# Tuning a minibinder against a ChsH2 OB-fold protein

The starting design is a 66-residue minibinder that lays one strand alongside a target strand and rests two helices on the neighbouring surface. Its target is a ChsH2 C-terminal OB-fold domain-containing protein from Pseudomonadota.

Target sequence: MAEIRPDLEYLSFLNEGKFCIQRSSGSGKYVFYPRTIAPGSGLDDLEWVEADGRGTVYSTTTVRARPPKSDYNVSLIQLQEGPRMMSRVEGVAPDAVCIGMPVKARILIEGDEPPYIVFDPA

Starting binder: HEDFYDVEFKAPRPDIAALREFLREAEEFLRQAERSGSVPPSRMREFEEVDRGAQRLLRRLERAQQ

The two are predicted to dock like this:
Amino acid sequence: MAEIRPDLEYLSFLNEGKFCIQRSSGSGKYVFYPRTIAPGSGLDDLEWVEADGRGTVYSTTTVRARPPKSDYNVSLIQLQEGPRMMSRVEGVAPDAVCIGMPVKARILIEGDEPPYIVFDPA
Amino acid sequence: HEDFYDVEFKAPRPDIAALREFLREAEEFLRQAERSGSVPPSRMREFEEVDRGAQRLLRRLERAQQ
Repeated sequence: MAEIRPDLEYLSFLNEGKFCIQRSSGSGKYVFYPRTIAPGSGLDDLEWVEADGRGTVYSTTTVRARPPKSDYNVSLIQLQEGPRMMSRVEGVAPDAVCIGMPVKARILIEGDEPPYIVFDPA
Repeated sequence: HEDFYDVEFKAPRPDIAALREFLREAEEFLRQAERSGSVPPSRMREFEEVDRGAQRLLRRLERAQQ
């Protein structure tokens, strides 16, 4: 019997079309990235909840790529629930990504590869 | 092996501390993605490039501070 891991549970939710993050039942504090033990408290009280998906750009890095590759962004997103996560803002030029910009999570599937979270301007 | 010219970093206060925070988060992200496979291989390279680029930027800024 294969053992279930938090990172695989996260991916399983994404495959179902759900963006889920963990929350400590004791403290009510939200957690990302997936883990077995609540940071700080060390308690085994994390539960999965569906995230709202709204957030803001906290910081961003634009990569000035060599042709034929285009410039792109990698951004640290402050989720409404509190945690930050690394992702990419889609649908805008990298230079248009700005601090405090409201964004909304979207599950992206490209070909046969695993799904992952990106953010669109809100 | 992909190359890039440079990176440009933005934050509420884009100082060395903010860049260190960004790098910590990027490196945690990469560890989680590598273990879980939650980021497509075709996209992992971009996150790795950002990590390398931001590290180079950090080293430049730290050197200029001394």

All structures and effects on binding here are computed predictions, not measurements. Each variant is compared with its parent, the best design so far. Residues belong to the binder unless marked as the target's.

## 1. L30I+S36T+P41R

Ser36 rests against target Asp7, Pro41 grazes target Glu113, and Leu30 has no steady target partner. Do these mutations help or harm binding?

Result: Neither, by prediction, so the parent stays. Thr36 keeps the same contact, while Ile30 and Arg41 make no lasting ones.

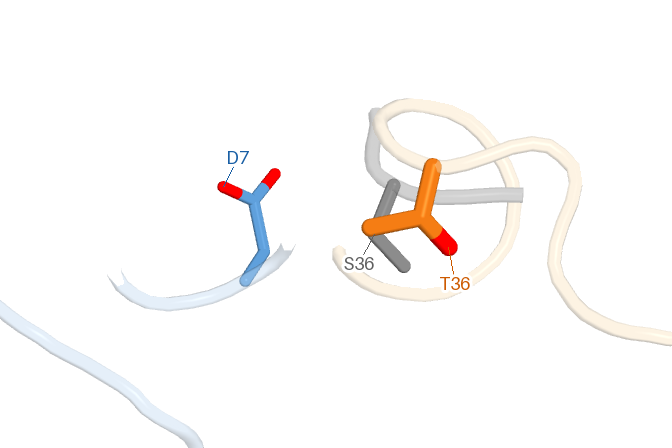
S36T beside target Asp7, with the old side chain gray, the new one orange and target residues blue. Each close-up shows one of several predicted models, with close polar atoms joined by dashes; the discussion ignores those that don't recur across predictions.

## 2. E2P+Q32Y+R43V+F47H

Glu2 is free of the target, Gln32 touches target Tyr33, and Phe47 covers target Val74, Met86 and Ser87. Arg43 pairs with target Glu110 but lies near target Arg88. Would this variant hold more firmly?

Result: Yes, more firmly in the model, and it becomes the parent. Tyr32 spreads across target Asp7, Tyr10, Tyr33 and Pro34, and Val43 removes a meeting of positive charges. Either may outweigh the reduced packing of His47.

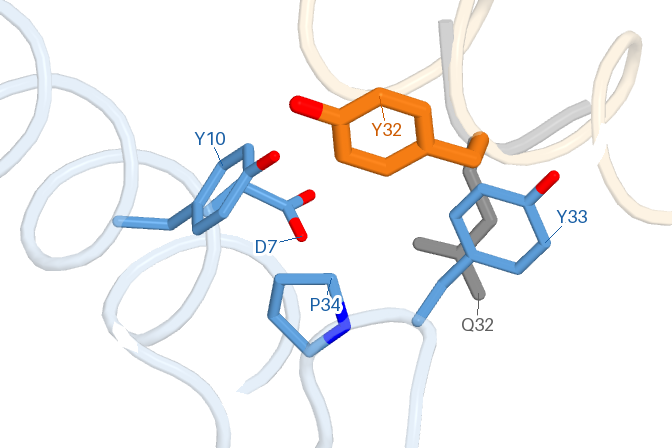
Q32Y among target Asp7, Tyr10, Tyr33 and Pro34.

## 3. K10A+F29L+E49V

Lys10 hydrogen-bonds to the backbone of target Asp95 and Val97, Phe29 meets target Tyr33 and Met86, and Glu49 pairs with target Lys69. What is the verdict?

Result: Detrimental to predicted binding. Ala10 keeps only its strand pairing, Leu29 leaves target Met86, and Val49 cannot form the salt bridge. Each loss may contribute.

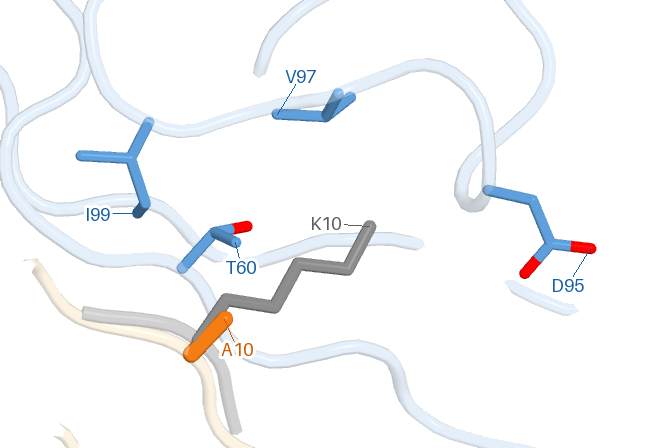
K10A with target Thr60, Asp95, Val97 and Ile99.

## 4. E8A+F22S+S36H

Glu8 pairs its backbone with target Thr62 and its charge with target Arg64. Phe22 sits among target Thr61, Val74, Leu76 and Met86, and Ser36 touches target Asp7. Do the mutations favour binding?

Result: They strongly disfavour it in the prediction. The binder shifts, strand hydrogen bonds break, and Ser22 turns to target Arg84. Removing a salt bridge and a hydrophobic anchor together probably unseats it.

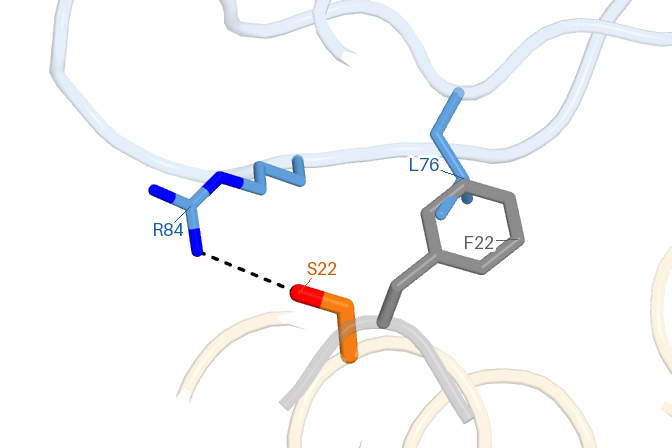
F22S near target Leu76 and Arg84, with the old binder laid onto the new pose.

## 5. E8N+A11E+F29L

Glu8 holds target Thr62 and Arg64, Ala11 brushes target Ile99, and Phe29 lies against target Tyr33 and Met86. Does this variant damage the interface?

Result: Yes, predicted binding suffers badly. The pose shifts, Asn8 loses both partners, and nearby strand pairing breaks. Leu29 retains its contacts, so the trouble more likely lies around the strand.

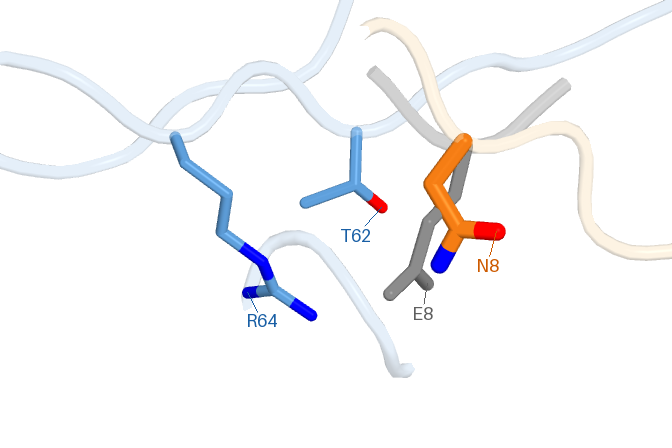
E8N opposite target Thr62 and Arg64.

## 6. F4V+F29Y+R35G

Phe4 grazes target Arg66, Phe29 meets target Tyr33 and Met86, and the binder's Arg35 forms a salt bridge with target Asp7. Does replacing them help or harm?

Result: It harms predicted binding. Tyr29 keeps its partners and Val4 reaches target Val63, but Gly35 loses contact. The missing bridge and glycine's tendency to loosen helices are plausible causes.

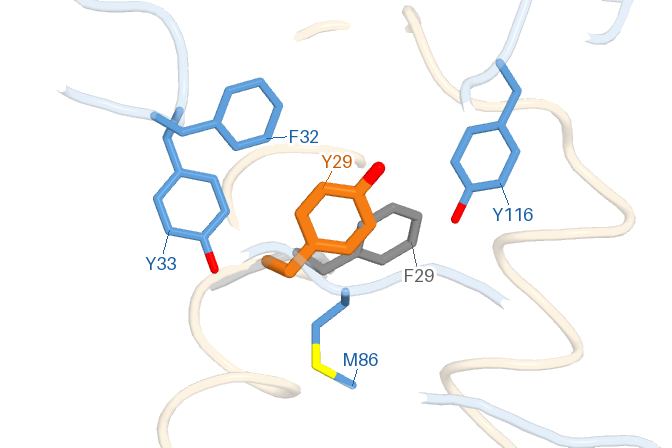
F29Y with target Phe32, Tyr33, Met86 and Tyr116.

## 7. A26L+S38T+P41R

Ala26 scarcely reaches target Met86, Ser38 touches target Leu11, and Pro41 skims target Glu113. Would these mutations give a firmer hold?

Result: Yes, a firmer hold is predicted, and this becomes the parent. Leu26 packs against target Met86, Thr38 stays on target Leu11, and Arg41 pairs with target Glu113. P41R formed no such bridge in variant 1, so any benefit from it seems to depend on context.

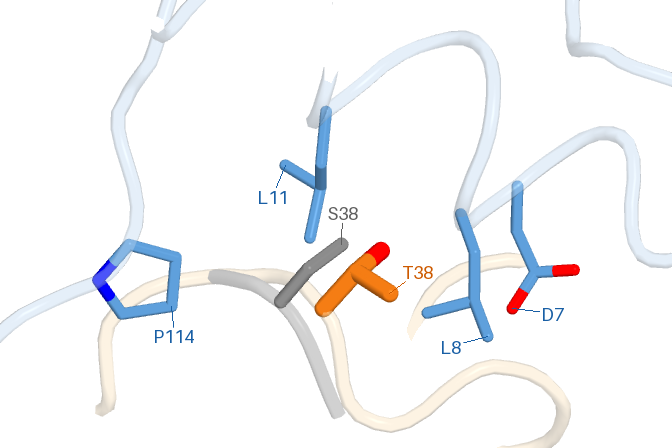
S38T among target Asp7, Leu8, Leu11 and Pro114.

## 8. Y5R+D6E+S36T+E48R

Tyr5 lies along target Arg64 to Pro67 and, like Asp6, bonds to the backbone of target Arg64. Ser36 touches target Asp7, while Glu48 has no target partner. What is the verdict?

Result: Neutral in the prediction, leaving the parent in place. The tyrosine's packing goes, but Arg5 and Glu6 preserve the backbone bonds, which may matter more here.

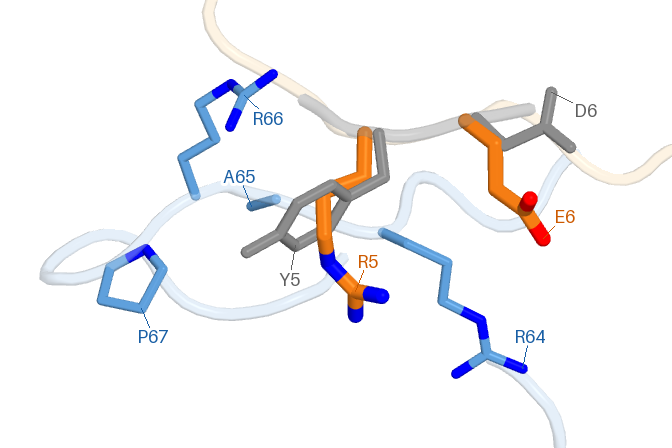
Y5R+D6E along target Arg64, Ala65, Arg66 and Pro67.

## 9. F4Y+E8D+K10N+A11E

Phe4 touches target Val63, Glu8 bridges to target Arg64, and Lys10 leans on target Ile99, which Ala11 brushes. Is binding favoured or disfavoured?

Result: Disfavoured, by prediction. Asp8 keeps the bridge and Asn10 finds new hydrogen bonds, but Tyr4 leaves target Val63, and Asn10 and Pro12 no longer pack against target Ile99. The polar gains apparently cannot replace that packing.

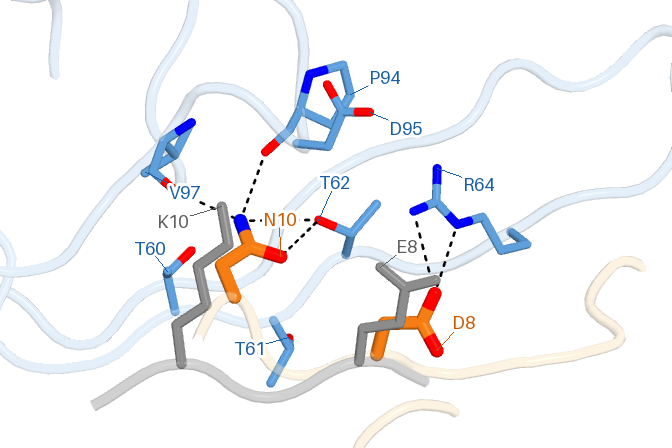
K10N+E8D with target Thr60, Thr62, Arg64, Pro94 and Val97.

## 10. S36T+E46A+A54N

Ser36 meets target Asp7, Glu46 touches target Tyr72 and pairs with target Arg88, and Ala54 makes no steady contact. Is the interface damaged by changing them?

Result: No, binding is expected to hold, and the parent stays. Ala46 loses the salt bridge while Asn54 hydrogen-bonds to target Thr61. The bridge seems either dispensable or compensated.

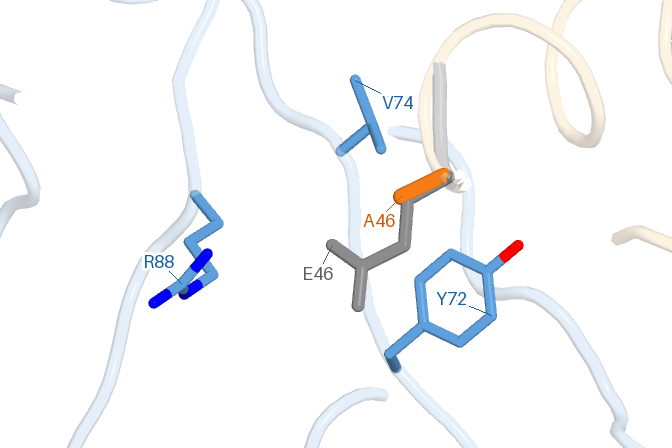
E46A near target Tyr72, Val74 and Arg88.

## 11. S36T+V50A+A54N

Val50 sits on target Thr61 and Val74, Ser36 touches target Asp7, and Ala54 stands clear. Does this combination help or harm?

Result: Neither, really, in the model, and it is not carried forward. Ala50 gives up target Thr61, but Asn54 packs and hydrogen-bonds there, perhaps making up the difference.

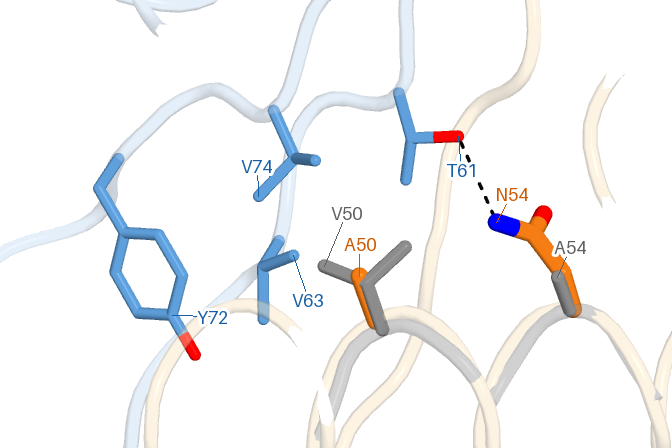
V50A+A54N with target Thr61, Val63, Tyr72 and Val74.

## 12. F22Y+E25L+Y32G+E46L

Phe22 and Glu25 touch target Leu76, Tyr32 covers target Asp7, Tyr33 and Pro34, and Glu46 pairs with target Arg88. Would this variant grip more firmly?

Result: No, less firmly, as modelled. Gly32 loses all contact, and Tyr22 gains hydrogen bonds but leaves target Leu76. Lost aromatic packing is a likelier cause than the missing Glu46 bridge, which variant 10 does without.

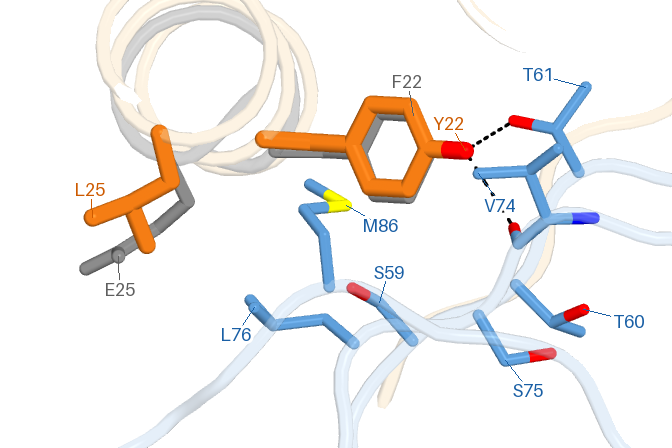
F22Y+E25L beside target Thr61, Val74, Leu76 and Met86.

## 13. D3E+F4E+D6W+A11Y

Asp3 and Asp6 make backbone bonds to target Arg66 and Arg64 respectively, Phe4 rests on target Val63, and Ala11 skims target Ile99. What is the verdict?

Result: Detrimental, by prediction. Trp6 adds packing and Tyr11 remains peripheral, while Glu3 and Glu4 lose contact. Releasing this end of the chain probably costs more than tryptophan supplies.

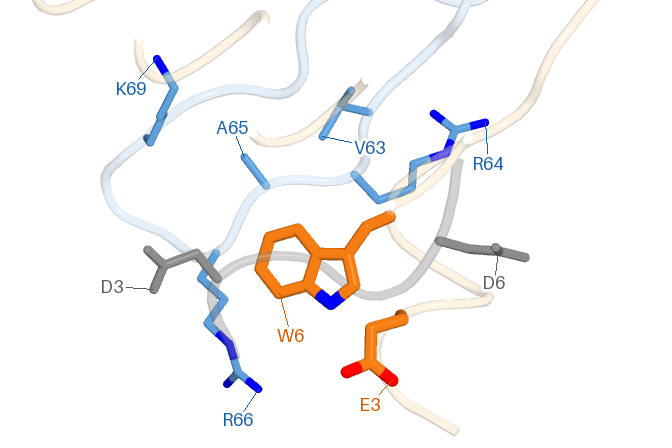
D6W+D3E near target Val63, Arg64, Ala65 and Arg66.

## 14. V7Y+Y32V+R35F+E49L

Val7 touches target Thr61, Tyr32 covers target Tyr33 and its surroundings, Arg35 now only grazes target Pro34, and Glu49 bonds to target Lys69 and Tyr72. Do the mutations favour binding?

Result: They heavily disfavour predicted binding. Tyr7 keeps its partner and Phe35 makes little contact, but Val32 falls short of the target and Leu49 loses its polar bonds. Weakening contacts on both helices may explain the drop.

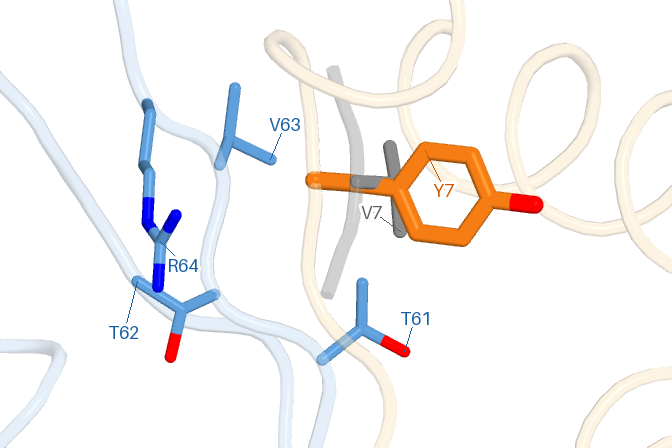
V7Y along target Thr61, Thr62, Val63 and Arg64.

## 15. D6H+L26P+R41T

Asp6 bonds to the backbone of target Arg64, Leu26 meets target Met86, and Arg41 pairs with target Glu113. Do these substitutions damage the interface?

Result: Yes, binding is expected to suffer greatly. His6 and Pro26 keep their contacts, but the bridge disappears and Phe22 leaves target Thr61 and Leu76. Proline, lacking a backbone hydrogen-bond donor, probably distorts the first helix.

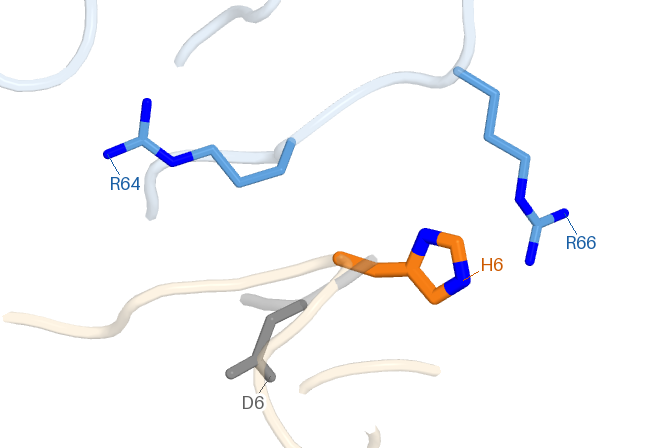
D6H beside target Arg64 and Arg66.

## 16. F22E+Y32F+P40S

Phe22 contacts target Thr61, Leu76 and Met86, Tyr32 lies over target Tyr33, and Pro40 nestles against target Glu113, Pro114 and Tyr116. Does this variant help or harm?

Result: It harms predicted binding severely. Phe32 preserves the ring's contacts, but Glu22 only hydrogen-bonds to target Thr61 and Ser40 loses its packing. A charge beside the hydrophobic patch is probably costly.

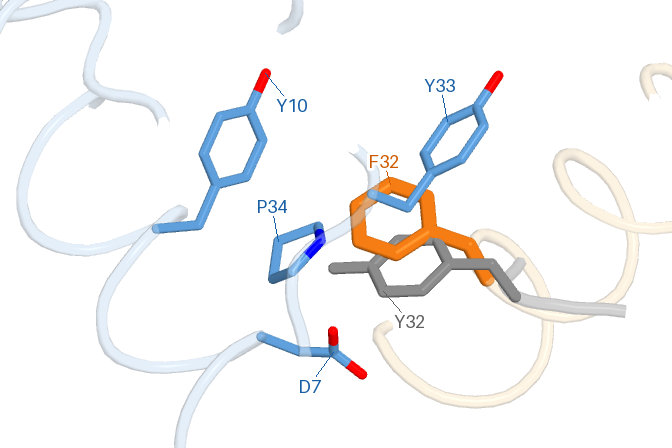
Y32F among target Asp7, Tyr10, Tyr33 and Pro34.

## 17. F4L+D6S+F22V

Phe4 touches target Val63, Asp6 bonds to the backbone of target Arg64, and Phe22 reaches target Leu76 and Met86. Would the mutated binder hold more firmly?

Result: No, the predicted hold is weaker. Leu4 moves to target Arg66 and Ser6 keeps the backbone bond. Val22 makes only glancing contact, suggesting that hydrophobicity without reach is insufficient.

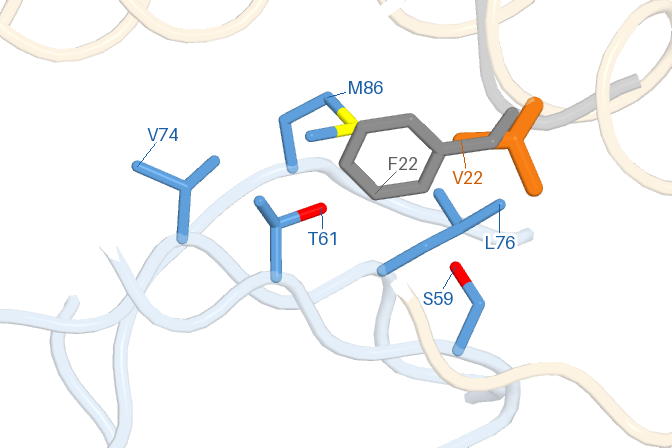
F22V with target Ser59, Thr61, Val74, Leu76 and Met86.

## 18. Y5D+E21W+F22T

Tyr5 lines target Arg64 to Pro67, Glu21 pairs with target Arg84, and Phe22 covers target Leu76 and Met86. What is the verdict?

Result: Detrimental in the model. Asp5 bridges to target Arg66 and Thr22 hydrogen-bonds to target Ser59, while Trp21 hardly engages. These polar gains seem too small to repay the lost ring packing and Glu21 bridge.

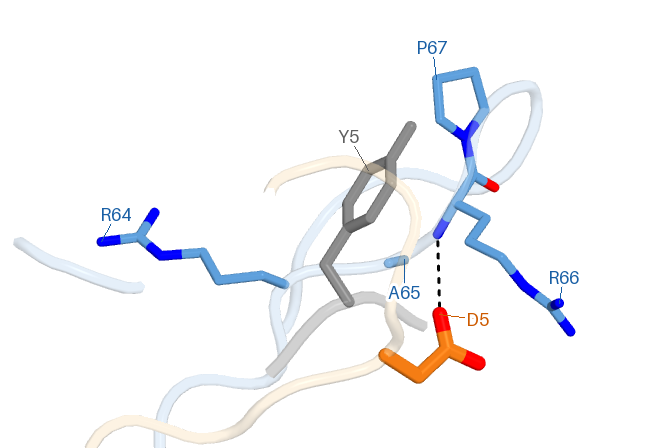
Y5D along target Arg64, Ala65, Arg66 and Pro67.

## What this target wants

The best design is variant 7, carrying E2P+A26L+Q32Y+S38T+P41R+R43V+F47H. It is predicted to bind better than the start, with a confidently modelled interface.

Final binder: HPDFYDVEFKAPRPDIAALREFLRELEEFLRYAERSGTVPRSVMREHEEVDRGAQRLLRRLERAQQ

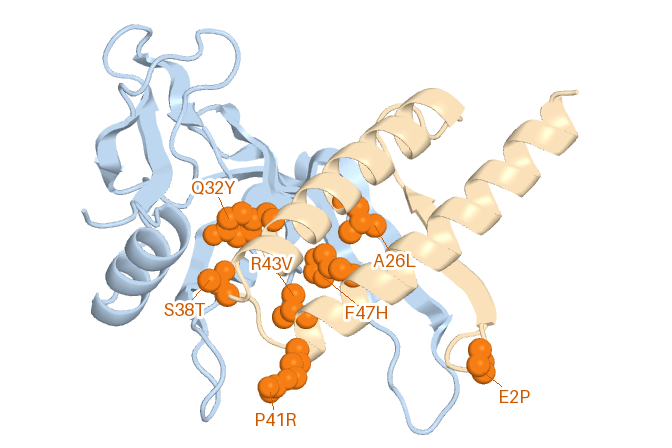
The final complex, with the target pale blue, the binder pale orange and side chains that differ from the start as orange spheres.

Because mutations always come in groups, preferences at single positions are inferences. The predictions favour a strand paired with target Thr60, Thr62 and Arg64, with an acidic residue at position 8 facing target Arg64, and Lys10 and Pro12 against target Ile99.

On the first helix, they favour large hydrophobic side chains, Phe22, Leu26 and Phe29, around target Met86, and an aromatic ring at position 32 over target Tyr33 and Pro34. Further along, they favour Pro40 and an uncharged Val43 against target Tyr116, with Arg41 and Glu49 complementing target Glu113 and Lys69.

Positions 36, 46, 50 and 54 tolerate some change. The predictions discourage small or polar replacements for Phe22, removing the ring at 32 or the charges at 8 and 49, and placing glycine or proline within the first helix.